The target was a virion structural protein, or possibly a single domain of one. Its binding site was formed mostly by loops, with hydrophobic side chains lying alongside charged ones.

Target sequence: MSYRLDMTLRPEVILRALVNYRMNTNYKESQLIWHPSGSRVLSKVLQDTLVPRCDTYALAEFANGVIGQKTYTYLRVNLDEMFDGQVAYAPADTHIETDELLPYIAADLGVSLTRKDIVPLLIPEGAVEVDVLIAPRHLTYKGKITVALTGGAKRLVERVLITDVGAYPTA

Starting minibinder, 73 residues: DEDLELVLRAFTAMKEDFFGGEEFEVVSLEEKRREDGSRYFEIRIRSPESNITIDVEFEVRSGKAYLVSLKEN

Co-folded model of the target and the binder:
Amino acid sequence: MSYRLDMTLRPEVILRALVNYRMNTNYKESQLIWHPSGSRVLSKVLQDTLVPRCDTYALAEFANGVIGQKTYTYLRVNLDEMFDGQVAYAPADTHIETDELLPYIAADLGVSLTRKDIVPLLIPEGAVEVDVLIAPRHLTYKGKITVALTGGAKRLVERVLITDVGAYPTA
Amino acid sequence: DEDLELVLRAFTAMKEDFFGGEEFEVVSLEEKRREDGSRYFEIRIRSPESNITIDVEFEVRSGKAYLVSLKEN
Repeated sequence: MSYRLDMTLRPEVILRALVNYRMNTNYKESQLIWHPSGSRVLSKVLQDTLVPRCDTYALAEFANGVIGQKTYTYLRVNLDEMFDGQVAYAPADTHIETDELLPYIAADLGVSLTRKDIVPLLIPEGAVEVDVLIAPRHLTYKGKITVALTGGAKRLVERVLITDVGAYPTA
Repeated sequence: DEDLELVLRAFTAMKEDFFGGEEFEVVSLEEKRREDGSRYFEIRIRSPESNITIDVEFEVRSGKAYLVSLKEN
């Protein structure tokens, strides 16, 4: 049975499932506990030499009948690549920080993120798009998701476009 | 400077929230002005452990410091 990424789950659950799949184990959440400092980027040398290629490592501390700790190397899901050419949509000029855009990302792209999964940034006044940056130490994802901001003052001409867009095709 | 104090508290929280308390050296801290005259604060930090450099920018609005940019190098 193949491993399937479920982007609605918490990152700790997703990564443990990957470990169980790759290593043919059945660790429970209470047995495999990820170090709270999160993931780390592998050195360029290791990224260039490991086969299969990995970009990330994370430390697991075992518990509840399992002893020890282990460092796992893996490839994080690059959201830039996964969603290349796709954006979520949110209202312009109604939100202050990028974590307020997470419901729109969930609705449009199916990725469940919380404030702790991203770096909340100030949304510039008048912005027509903004990047939601994934937290640097995130266990599962890396990169960013782009959100288009519509309906702001800069887009007043596009509201009048409704008349143009709702018009009949000309050629 | 009240704005700087707000920025420094936000910066400390940012390090704990997003880098797990990894030790960083502050390379520089500069107050700058945008073309419209508004203040922003640029902080560059480096981790000797991981040998990464992070550039962050903060702005203060209505008594609260906001992170505007974070770039890991």

The binder met the site with its first helix, the following loop, and its third and fourth strands. All structures and effects on binding described here were computed, and none was measured in the laboratory. Each mutant was built from the best design so far, called the template, and compared with it.

## Mutant 1: Y66L

Binder Y66, on the fourth strand, packed against target I96, E97 and L122. The modeled complex suggested that Y66L greatly loosened binding, and the mutation was discarded. No reliable binding pose emerged. Leucine is hydrophobic but shorter than tyrosine, and probably could not cover the same surface.

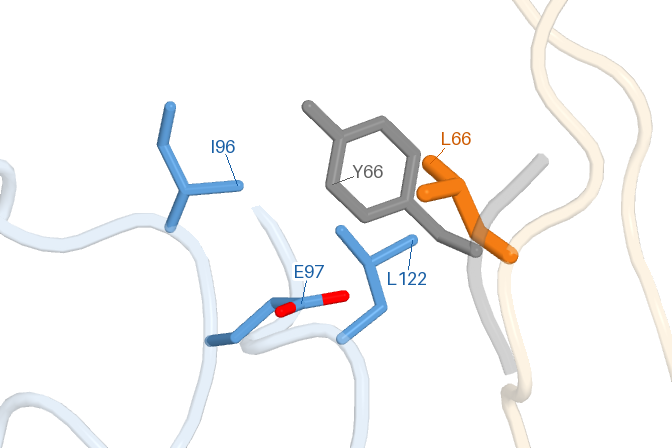
Y66L beside target I96, E97 and L122, with the old side chain gray, the new one orange and target residues blue, as in all the close-ups. The close-ups each come from a single predicted structure, whose polar contacts are dashed; a bond that most other predictions lack is treated as absent in the text.

## Mutant 2: R61Y

Binder R61, on the third strand, lay against target L122. R61Y was judged probably a worse binder and was set aside. The tyrosine still packed on L122, so the contacts did not explain the decline.

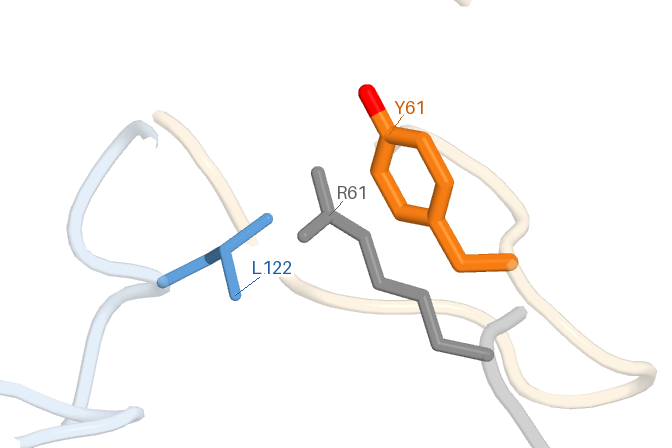
R61Y beside target L122.

## Mutant 3: F19K

Binder F19, in the first helix, rested on target P136 and R137. F19K was predicted to disfavor binding strongly and was not kept. The mutant could not be placed on the target with confidence. Aromatic rings stack well against proline and arginine, whereas lysine lacks that flat face and may also have been repelled by R137.

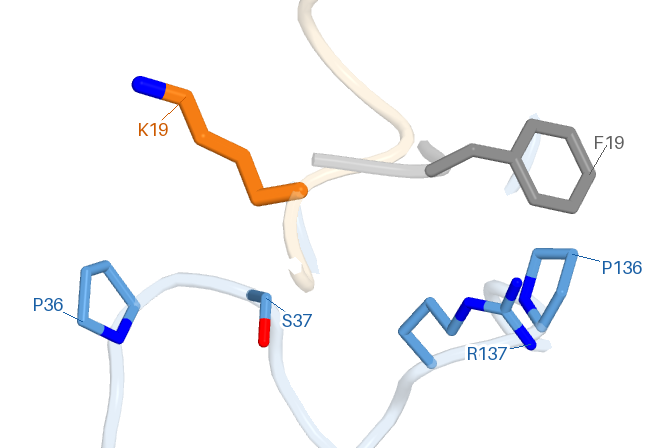
F19K laid onto the template's pose, with target P36, S37, P136 and R137.

## Mutant 4: F19E

F19E replaced the same ring, which had packed on target P136 and R137, with an acid. Predicted affinity was severely compromised, and the template stood. Again there was no dependable pose. Glutamate could in principle pair with R137, but an opposite charge apparently did not make up for the lost ring.

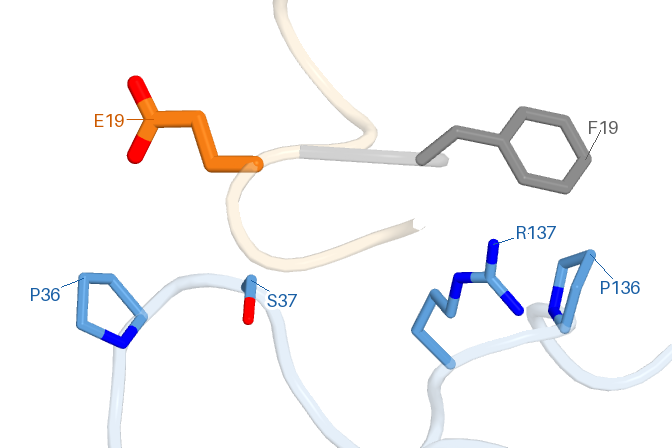
F19E laid onto the template's pose, with target P36, S37, P136 and R137.

## Mutant 5: L70W

Binder L70, on the fourth strand, packed against target V119. The L70W variant was expected to be a much weaker binder than the template and was dropped. Its placement on the target was uncertain. The fused rings of tryptophan may have been too bulky for the space beside V119.

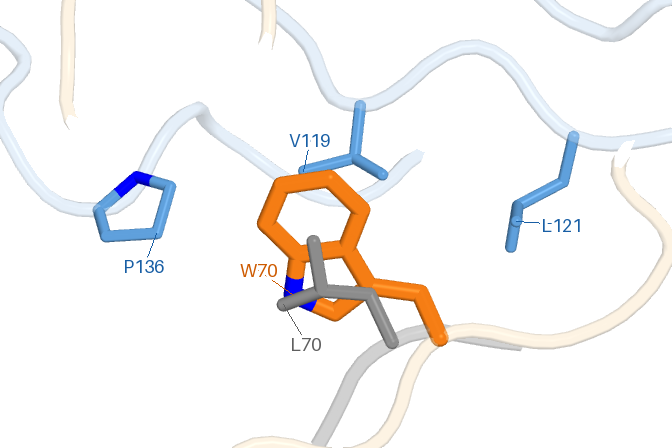
L70W beside target V119, L121 and P136.

## Mutant 6: Y66K

Y66K put a positive charge in place of the binder tyrosine that covered target I96, E97 and L122. The model suggested that it loosened binding sharply, and Y66 was retained.

The lysine formed a salt bridge with E97 but gave up the packing on I96 and L122. Elsewhere, binder F18 shifted from target P120 to P136, and binder F19 and G20 gained backbone hydrogen bonds to target R137. Together with Y66L, this suggested that broad aromatic packing mattered more here than an exposed ion pair.

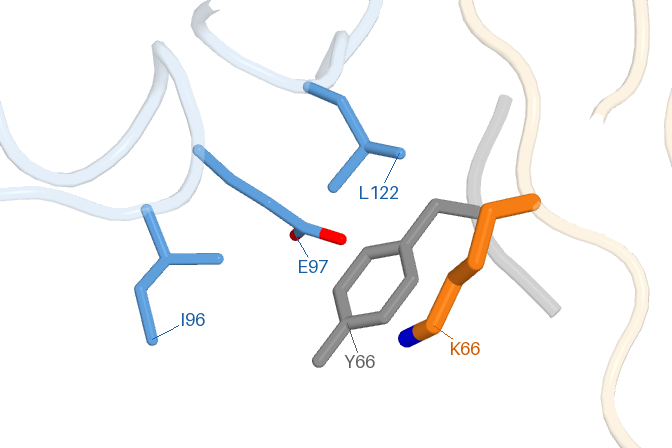
Y66K beside target I96, E97 and L122.

## Mutant 7: F19R

F19R exchanged the binder ring on target P136 and R137 for arginine. It was probably a far worse binder, according to the prediction, and was discarded. No trustworthy pose was found. Since charges of both signs had fared badly at this position, loss of the ring was a likelier common cause than repulsion.

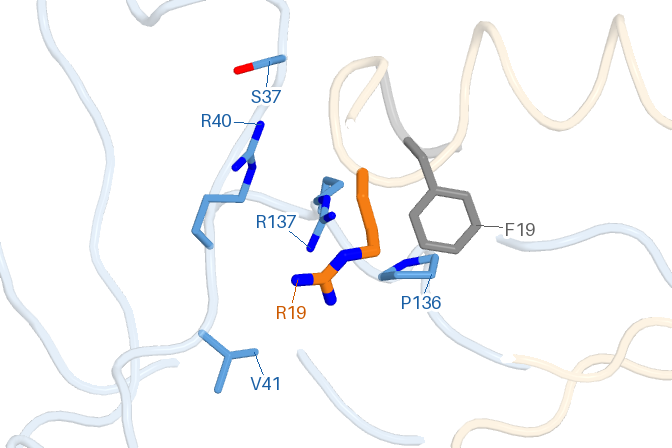
F19R laid onto the template's pose, with target S37, R40, V41, P136 and R137.

## Mutant 8: L70F

L70F substituted phenylalanine for the binder leucine that rested on target V119. The mutation was predicted to favor binding, and this mutant became the template.

F70 kept the V119 contact and also reached target P136, while binder F18 gained packing on the same proline. A single ring probably filled space that leucine had left open, without the crowding inferred for tryptophan.

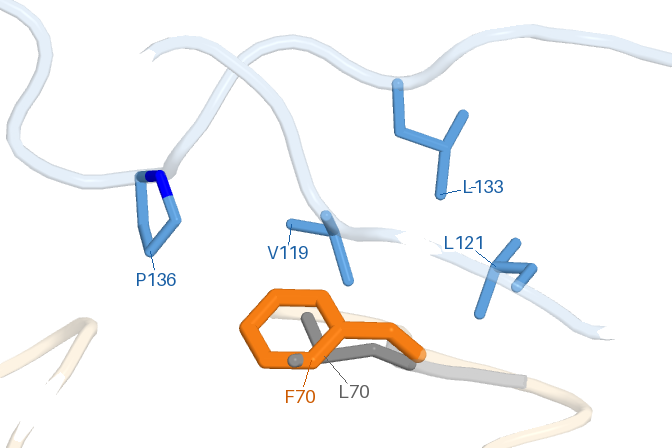
L70F beside target V119, L121, L133 and P136.

## Mutant 9: F19Y

F19Y added a hydroxyl to the binder ring lying on target P136 and R137. Predicted affinity improved, and the mutation was carried forward with L70F in a new template.

Y19 packed on the same residues, so the contacts did not account for the gain. Unlike the charged substitutions, tyrosine preserved the aromatic face, and its hydroxyl may have suited the polar surroundings of R137.

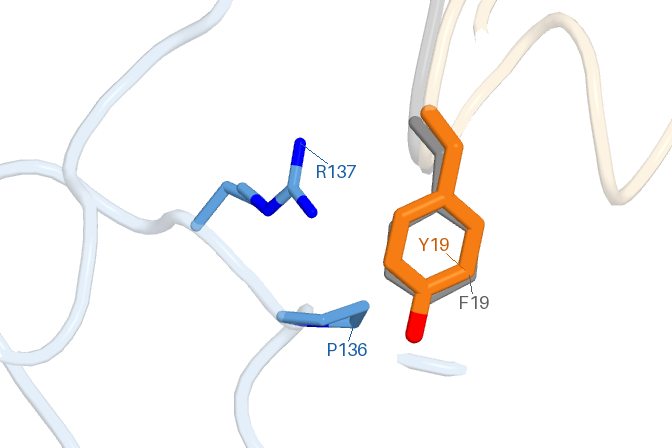
F19Y beside target P136 and R137.

## Mutant 10: S50T

In the template, binder loop residue S50 formed a hydrogen bond to target R137. The S50T variant was expected to be neither appreciably stronger nor weaker as a binder, and it was not adopted. The threonine packed on target S43 instead, while binder E72 gained a salt bridge to R137. These changes may have offset one another.

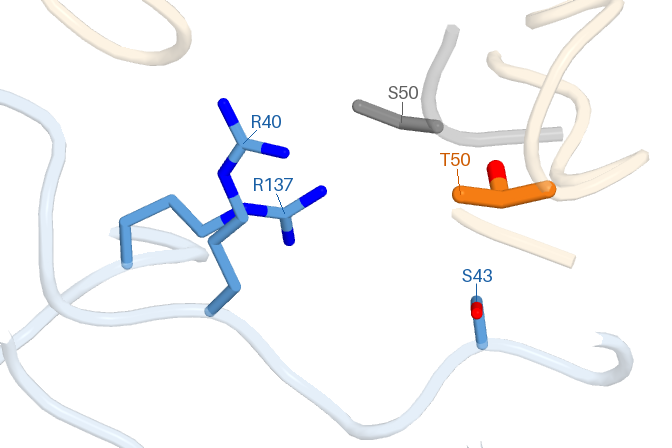
S50T beside target R40, S43 and R137.

## Mutant 11: I52Q

Binder I52, on the third strand, only grazed target R137. The modeled complex suggested that I52Q left binding essentially unchanged, so the template stood. Glutamine was equally peripheral, and the hydrogen bond from binder S50 to R137 disappeared. Losing that bond at no evident cost implied that it contributed little.

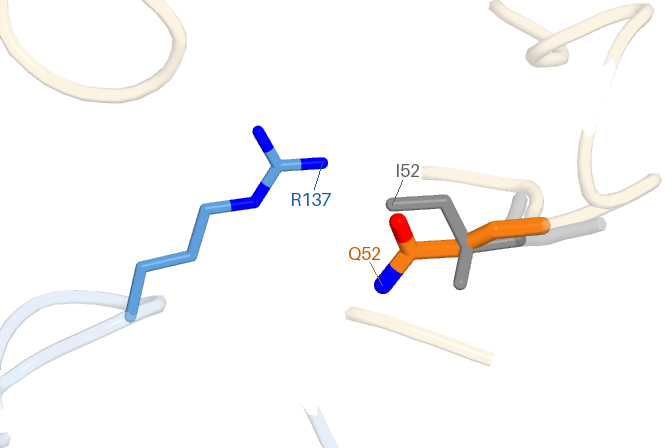
I52Q beside target R137.

## Mutant 12: I52L

I52L replaced the same binder isoleucine, at the margin of target R137, with its isomer. It was judged probably neutral for binding and was not kept. Leucine also made only glancing contact. With polar and hydrophobic replacements both tolerated, the position seemed to matter little to the interface.

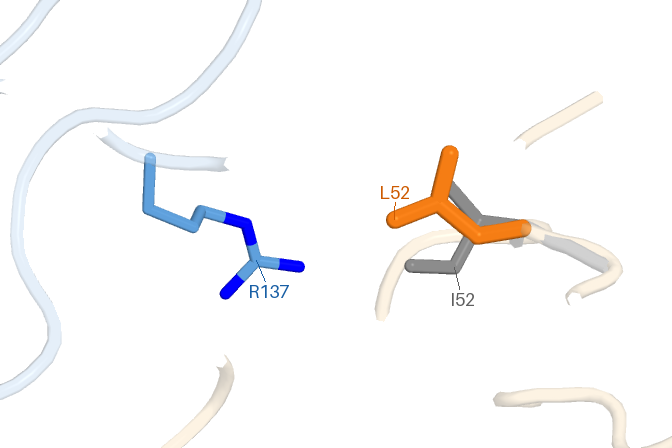
I52L beside target R137.

## Mutant 13: E49D

Binder E49, in a loop, brushed target R40. E49D had a roughly neutral influence on predicted binding, and E49 was retained. The shorter aspartate made no persistent contact with the target, which suggested that the original touch had been dispensable.

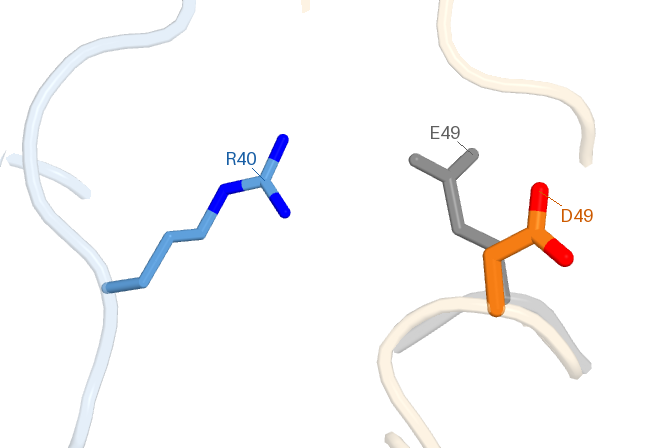
E49D beside target R40.

## Mutant 14: V68D

Binder V68, on the fourth strand, packed against target L122. Predicted affinity for V68D was badly compromised, and the mutation was rejected. The complex had no well-defined pose. Placing a carboxylate against leucine is costly, and aspartate also favors strands less than valine does. It may therefore have disturbed the backbone hydrogen bonding between neighboring binder L67 and target L122.

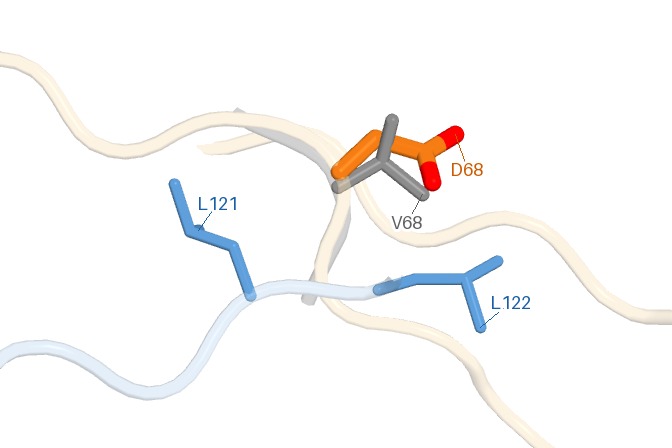
V68D laid onto the template's pose, with target L121 and L122.

## Mutant 15: E59Q

Binder E59, on the third strand, lay at the fringe of target L122. The E59Q variant was expected to bind about as well as the template and was not taken forward. Glutamine kept the same faint contact, so the negative charge appeared unimportant there.

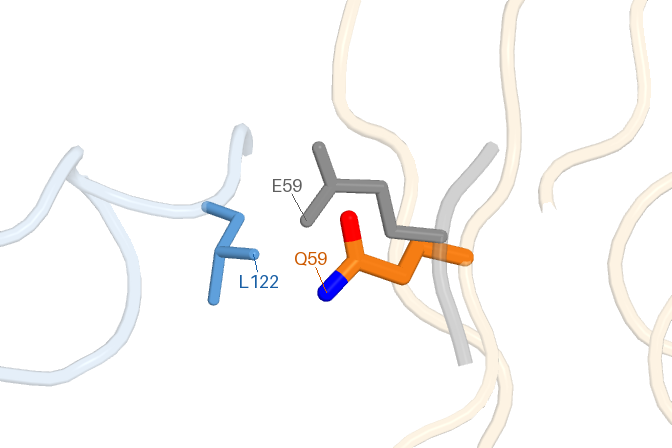
E59Q beside target L122.

## Mutant 16: E72R

Binder E72, near the end of the fourth strand, made marginal contact with target P136. The model suggested that E72R greatly loosened binding, and the template was kept. No credible pose remained, a result that so slight a contact did not explain. Repulsion from target R137 was a plausible cause, since E72 had come close enough to pair with it in the S50T mutant.

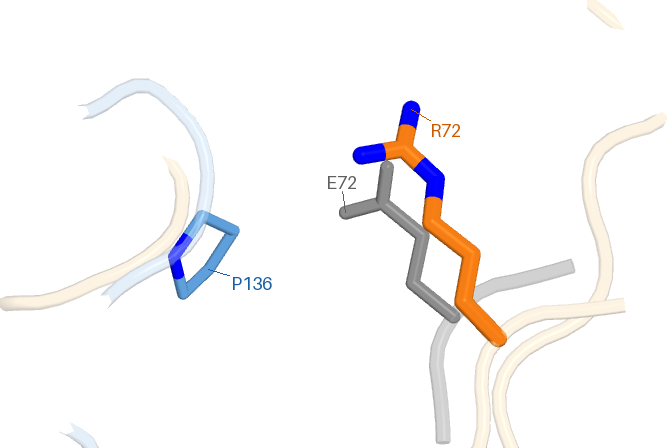
E72R beside target P136.

## The resulting design

The best design was F19Y+L70F. It was predicted to bind far better than the starting minibinder, and its interface was modeled with confidence.

Final sequence: DEDLELVLRAFTAMKEDFYGGEEFEVVSLEEKRREDGSRYFEIRIRSPESNITIDVEFEVRSGKAYLVSFKEN

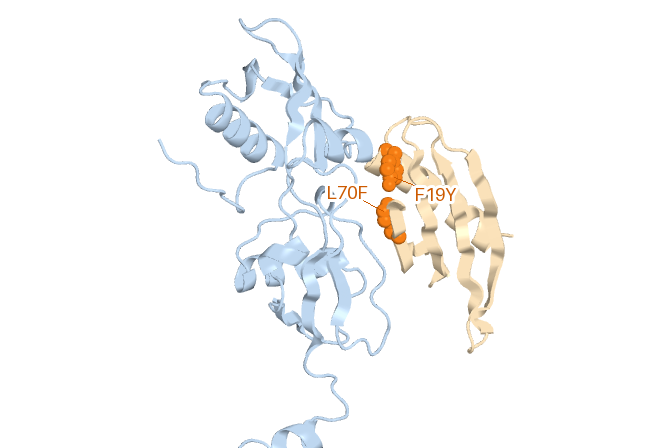
The whole final complex, with the target pale blue, the binder pale orange and the side chains that differ from the start as orange spheres.

## What the target wanted from a binder

The predictions favored aromatic side chains of suitable size on the target's nonpolar surfaces. The preferred binder residues were tyrosine at position 19 against target P136 and R137, tyrosine at 66 across I96, E97 and L122, and phenylalanine at 70 between V119 and P136. Around target L122, they favored keeping the hydrophobic valine at binder position 68 and arginine rather than tyrosine at 61.

Other binder residues contributed contacts but were never mutated. F18 packed on target V119, A135 and P136. L67 packed on target L121 and bonded backbone to backbone with L122, and E22 formed salt bridges with target R40 and R137. Binder positions 49, 50, 52 and 59 tolerated the substitutions tried, without predicted benefit.

The predictions argued against a charge of either sign at binder position 19, leucine or lysine at 66, aspartate at 68, a side chain as large as tryptophan at 70, and arginine at 72, near the target's own R137.